Student: The target is a DUF1902 domain-containing protein from Promicromonospora: MTTYAVIAYQSEQRWTLHAVGVPGAIARAALLDDAESALRELLSRLTAEDADTIAIDLAPMPGPWGFD

The starting binder is a nanobody, numbered sequentially: EVQLVESGGGLVQPGGSLTLSCAASGFTSSIIVTAWYRQAPGKKRELVAGITGEIYIFYMDSVKGRFTISRDNAKNSVYLQMNSLRAEDTAVYYCAAIADVSNPRKHYWGQGTLVTVSS

Tutor: All structures and binding effects here are computed, not measured, and may be mistaken.

Student: In the binder's CDR3, His107 rests on target Pro62 and hydrogen-bonds to the Pro60 backbone. Which way does His107 to Met shift affinity?

Tutor: Neither way, by prediction. Methionine keeps the Pro62 contact but loses the hydrogen bond, which seems dispensable, though small shifts elsewhere may compensate. The start remains the current lead.

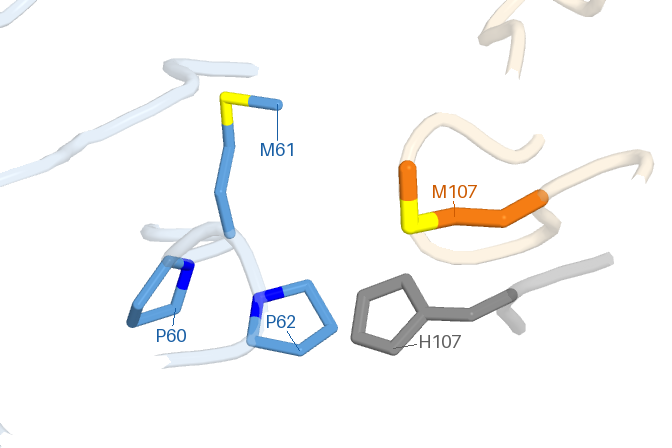
His107 to Met near target Pro60 and Pro62, with the old side chain gray, the new one orange and target residues blue. Throughout, dashed lines are the polar contacts of just the one model drawn; some don't hold up in repeat predictions, and the text doesn't count them.

Student: Binder Val101 has no steady target contact. Does Val101 to Ile improve the fit?

Tutor: No, predicted binding is about the same. Isoleucine reaches target Ala5, apparently to little effect, so valine stays.

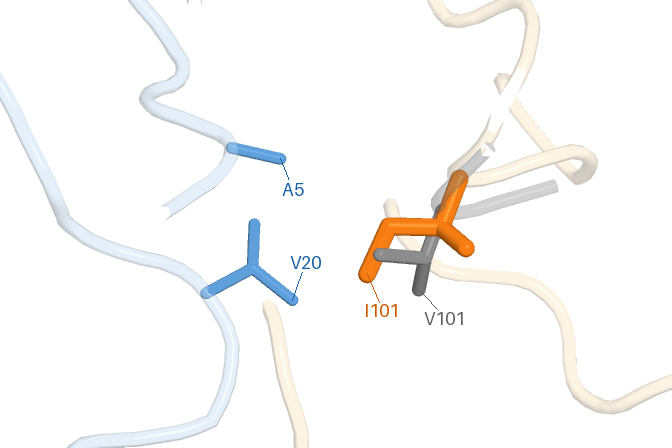
Val101 to Ile near target Ala5 and Val20.

Student: In CDR1, Val33 sits against target Ile7 and Met61, and Ala35 grazes Met61. Val33 to Ser with Ala35 to Gly: tighter, looser or the same?

Tutor: Looser, in the prediction, with no reliable bound arrangement. Removing nonpolar surface from a hydrophobic patch may be responsible, but neither mutation is tested alone.

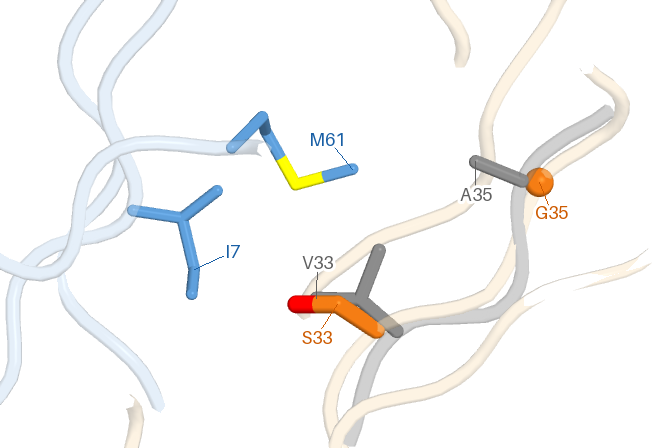
Val33 to Ser and Ala35 to Gly, overlaid on the earlier pose, near target Ile7 and Met61.

Student: Binder Ile32 leans on target Val20. Where does Ile32 to Leu take affinity?

Tutor: It is expected to hold level. Leucine only brushes Val20, but its similar chemistry may make the swap harmless. The current lead stands.

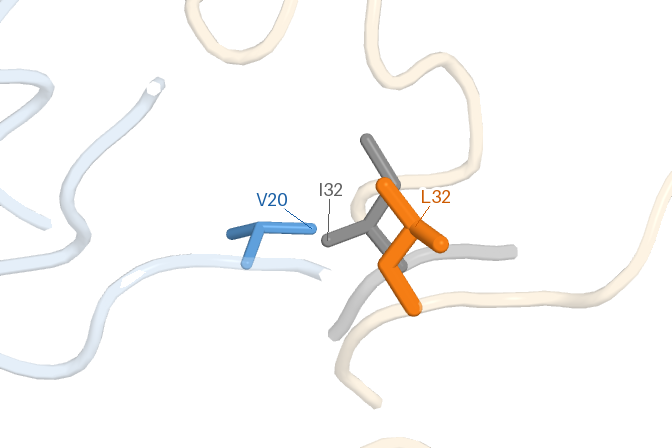
Ile32 to Leu beside target Val20.

Student: In CDR2, Tyr56 lies against target His18 and Ile26 and hydrogen-bonds to Arg28, while binder Phe58 meets target Tyr9. Do Tyr56 to His and Phe58 to Val improve complementarity?

Tutor: No, predicted binding worsens, and the binder's placement becomes uncertain. Shrinking both aromatic side chains probably costs packing, though this variant cannot apportion the loss.

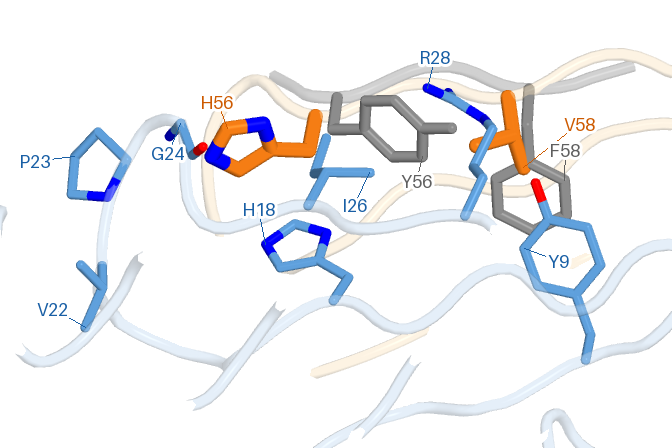
Tyr56 to His and Phe58 to Val near target Tyr9, His18, Ile26 and Arg28.

Student: Binder Arg105 hydrogen-bonds to the backbone of target Leu58, and binder Phe58 covers target Tyr9. What is the verdict on Phe58 to Asn with Arg105 to Tyr?

Tutor: Looser, as modelled. No dependable pose emerges. Polar asparagine may be a poor substitute for the ring, but either mutation could contribute.

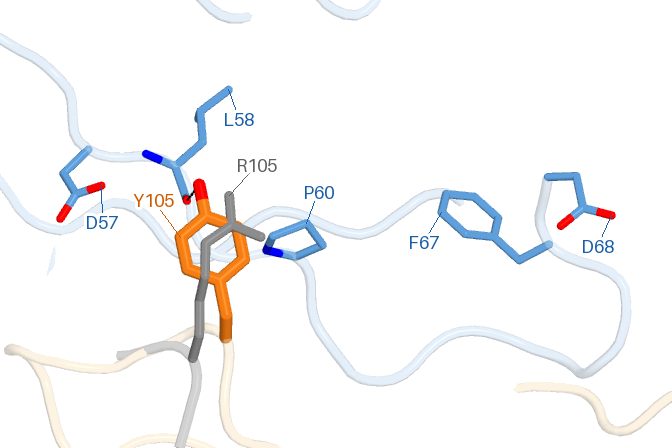
Arg105 to Tyr near target Asp57, Leu58 and Pro60.

Student: Binder Glu54 just skims target Gly21. Which way does Glu54 to Arg move affinity?

Tutor: Downward, the prediction says. The variant has no well-defined placement, so contacts offer no explanation; perhaps a long, positive side chain suits this target loop poorly.

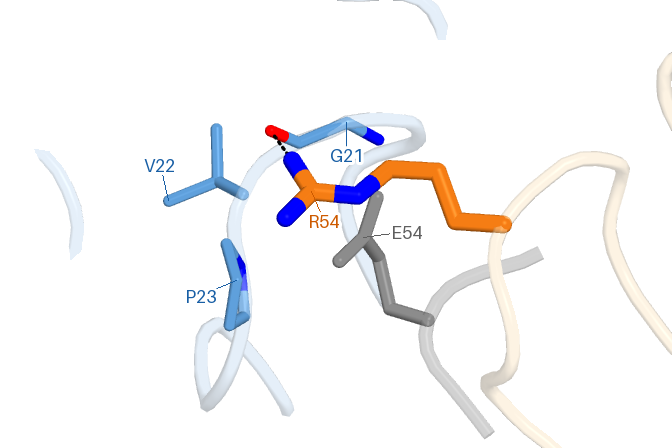
Glu54 to Arg near target Gly21, Val22 and Pro23.

Student: Does Tyr56 to His alone improve the fit where the tyrosine meets target His18, Ile26 and Arg28?

Tutor: No, computed binding worsens, and the pose is unresolved. Histidine is smaller and lacks the hydroxyl, so it probably cannot both cover that surface and reach Arg28.

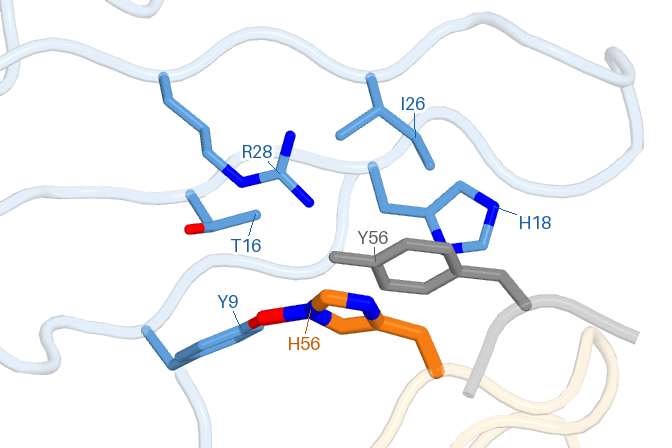
Tyr56 to His near target His18, Ile26 and Arg28.

Student: Back to binder His107, which touches target Pro62 and bonds to the Pro60 backbone. Is His107 to Phe tighter, looser or the same?

Tutor: About the same, by prediction. Phenylalanine lies against target Met61 and Pro62, perhaps trading the hydrogen bond for packing. The start is still the current lead.

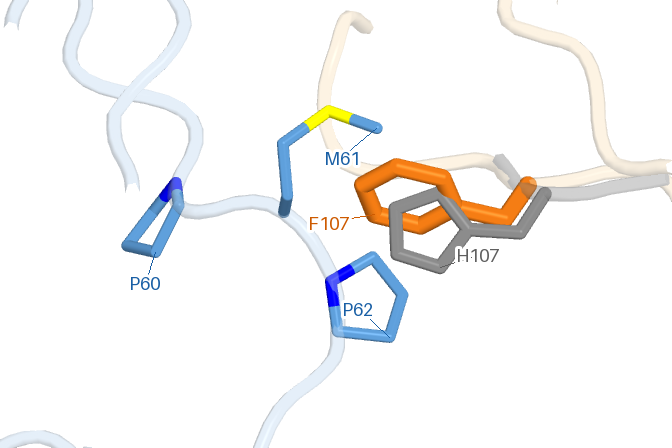
His107 to Phe near target Pro60, Met61 and Pro62.

Student: What does Glu54 to Asp do to affinity, given the glutamate's faint contact with target Gly21?

Tutor: Predicted affinity rises sharply, and this variant becomes the current lead. Aspartate hydrogen-bonds to target His18 and the Gly21 backbone, and nestles against Val20 and Gly21. Binder Tyr56 and Phe58 now reach target Ile7, and binder Thr52 takes over from Ile32 on target Val20. The charge is unchanged, so the likely advantage is length: one methylene less seems to put the carboxylate where its partners are.

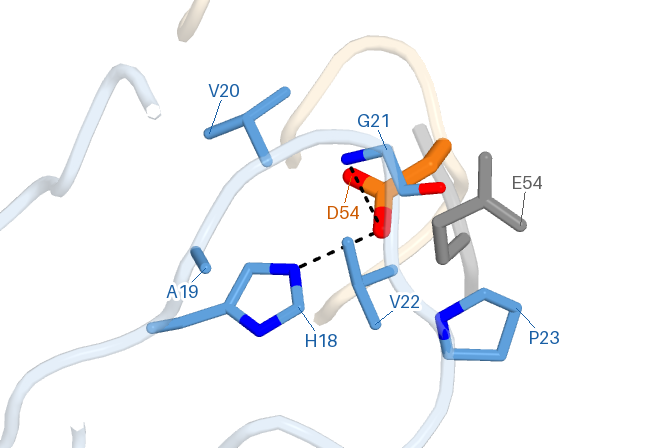
Glu54 to Asp near target His18, Val20 and Gly21.

Student: Binder Thr52 now sits on target Ile7 and Val20, and binder Val101 grazes target Ala5 and Asp57. Do Thr52 to Phe and Val101 to Ala improve complementarity?

Tutor: No, modelled binding worsens. Phenylalanine adds contact with target His18, while alanine only skims Ala5 and Val20. The binder shifts, and although its Arg105 gains a salt bridge to target Asp57, its Asp54 loses its hydrogen bonds. Crowding by the ring is plausible, but the mutations are not separated here.

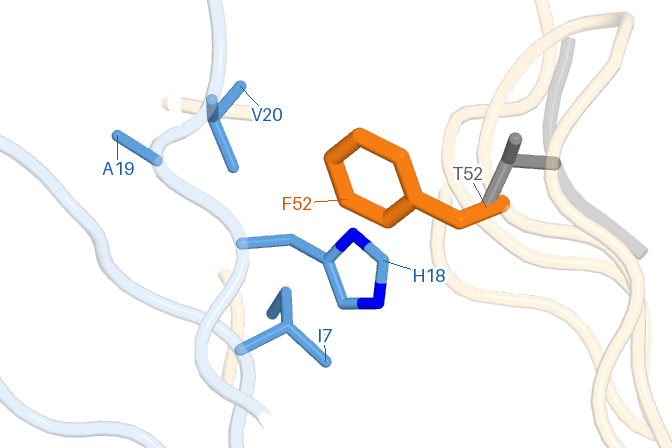
Thr52 to Phe near target Ile7, His18 and Val20, with the old binder overlaid on the new pose.

Student: In CDR3, Pro104 touches target Leu58 and Ala59. Your verdict on Pro104 to Leu?

Tutor: Tighter, by prediction, so it joins Asp54 in the current lead. Leucine keeps those contacts and adds target Ala5 and Asp57, probably because a longer nonpolar side chain can span neighbouring strands.

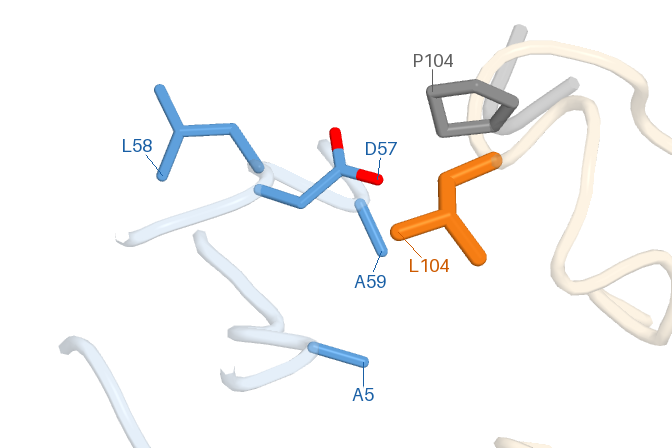
Pro104 to Leu near target Ala5, Asp57, Leu58 and Ala59.

Student: With binder Thr52 still against target Ile7 and Val20, which way does Thr52 to Phe alone push affinity?

Tutor: Steeply downward, as computed. The ring adds target His18 and Ala19, but the binder shifts again, and its Asp54 loses its hydrogen bonds and its contact with target Val20. Bulk here seems to pry apart interactions worth more than the added packing.

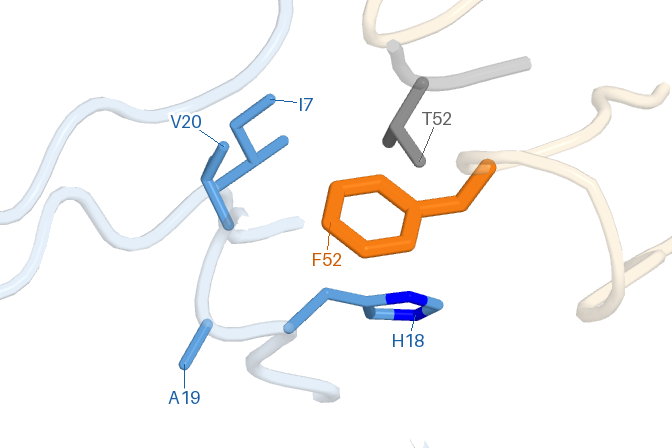
Thr52 to Phe near target Ile7, His18, Ala19 and Val20.

Student: Does Val33 to Leu improve on the valine's fit against target Ile7 and Met61?

Tutor: No, predicted binding worsens. Leucine keeps both partners, and the binder even gains contacts with target Pro62 and Pro64, so the contacts do not explain the loss.

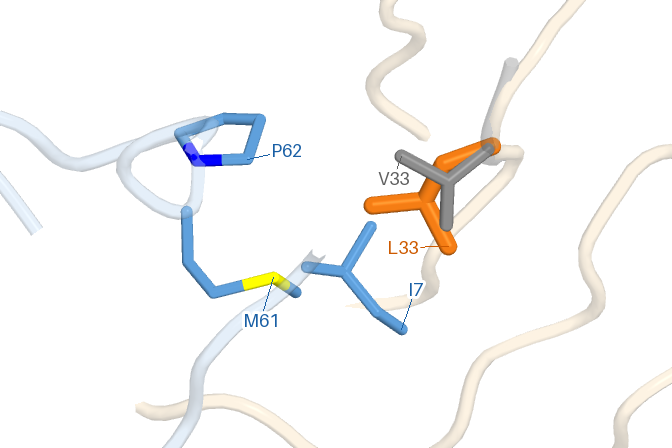
Val33 to Leu near target Ile7, Met61 and Pro62.

Student: Binder Phe58 now rests on target Ile7 and Tyr9. Is Phe58 to Val alone tighter, looser or the same?

Tutor: Much looser, in the prediction, with no trustworthy pose. Valine is also hydrophobic, so the ring's size and flat face probably matter.

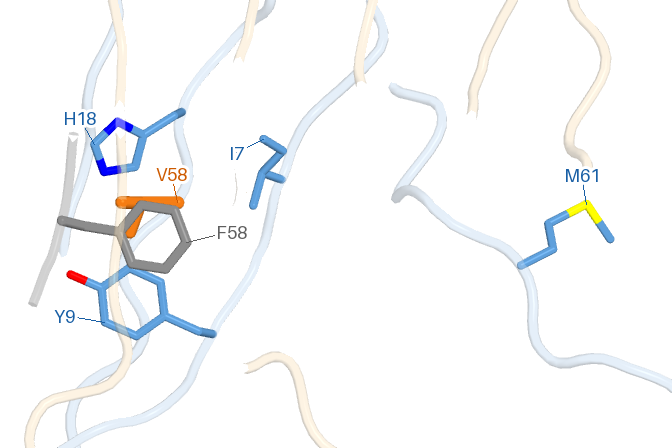
Phe58 to Val near target Ile7 and Tyr9.

Student: Binder Ile32 now only brushes target Ile7 and Val20, and binder Ile55 has no lasting contact. How does affinity respond to Ile32 to Leu with Ile55 to Gly?

Tutor: It is predicted to rise, and both mutations enter the current lead. Leucine settles against target Ala5, Ile7 and Val20, while glycine makes no steady contact. Leucine alone was neutral in the starting design, so the intervening mutations may help it fit, or glycine may relax CDR2. Neither can take sole credit.

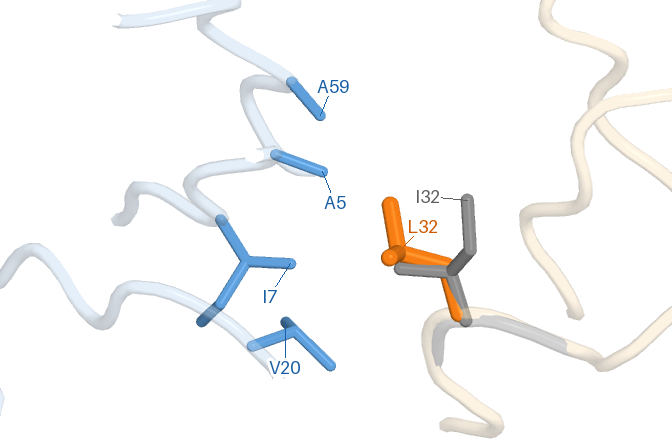
Ile32 to Leu near target Ala5, Ile7 and Val20.

Student: Does Leu32 to Ala improve complementarity where that leucine meets target Ala5, Ile7 and Val20?

Tutor: No, computed binding worsens. Alanine merely grazes Val20 and is probably too short to cover the patch.

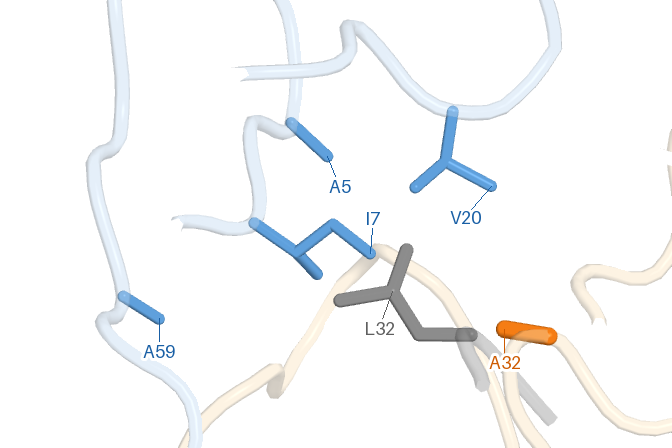
Leu32 to Ala near target Ala5, Ile7 and Val20.

Student: And the verdict on Leu32 to Val, facing the same patch?

Tutor: Looser, as modelled. Valine only skims target Ile7 and Val20, again suggesting that leucine's reach matters.

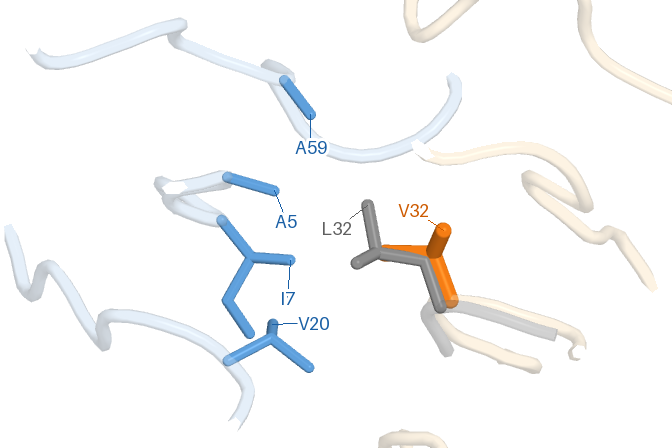
Leu32 to Val near target Ala5, Ile7 and Val20.

Student: Binder Gly53 lightly touches target Val20. Which way does Gly53 to Asp shift affinity?

Tutor: Neither; predicted affinity is about unchanged. Aspartate touches Val20 just as lightly, apparently finding no polar partner, so glycine stays.

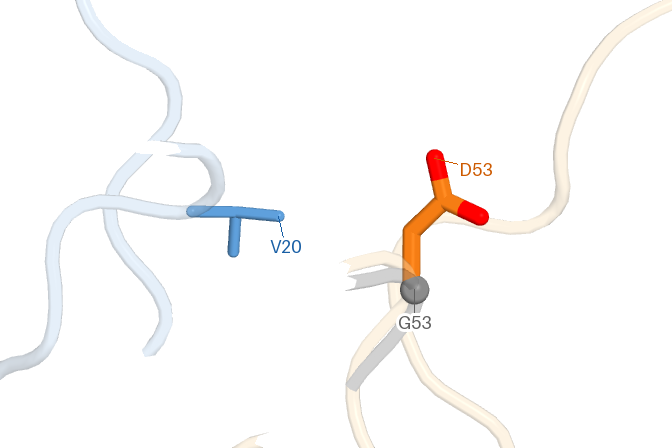
Gly53 to Asp beside target Val20.

Student: Which design comes out best overall?

Tutor: The one carrying Ile32 to Leu, Glu54 to Asp, Ile55 to Gly and Pro104 to Leu. It has a confidently modelled interface and is predicted to bind far better than the start: EVQLVESGGGLVQPGGSLTLSCAASGFTSSILVTAWYRQAPGKKRELVAGITGDGYIFYMDSVKGRFTISRDNAKNSVYLQMNSLRAEDTAVYYCAAIADVSNLRKHYWGQGTLVTVSS

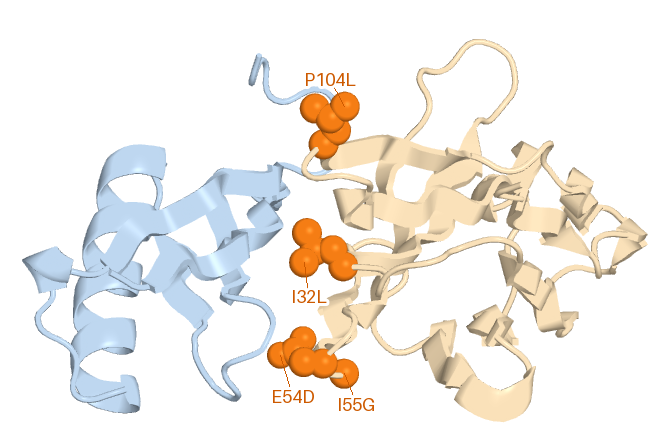
The final complex, with the target pale blue, the binder pale orange and side chains that differ from the start as orange spheres.

Student: What does this target want from a binder?

Tutor: The predictions favor a closely fitted CDR2. That means a short aspartate at 54, bonding to target His18 and the Gly21 backbone, with a compact threonine at 52. Large aromatics belong alongside: tyrosine at 56 against target His18, Ile26 and Arg28, and phenylalanine at 58 on target Ile7 and Tyr9.

They also favor nonpolar side chains sized to their sites: leucine at 32 over target Ala5, Ile7 and Val20, and valine at 33 on target Ile7 and Met61. Leucine is preferred to proline at 104, although its contacts do not persist in the final model. Binder Tyr37, His107 and Trp109 gather around target Pro62, and binder Arg105 pairs with target Asp57. Binder positions 53, 101 and 107 tolerate the single mutations tried, without gain.

The predictions argue against a bulky ring at 52, a long side chain at 54, smaller residues at 32, 56 or 58, and enlarging 33 to leucine. Extra contact appears to be a poor trade if it dislodges the binder's Asp54.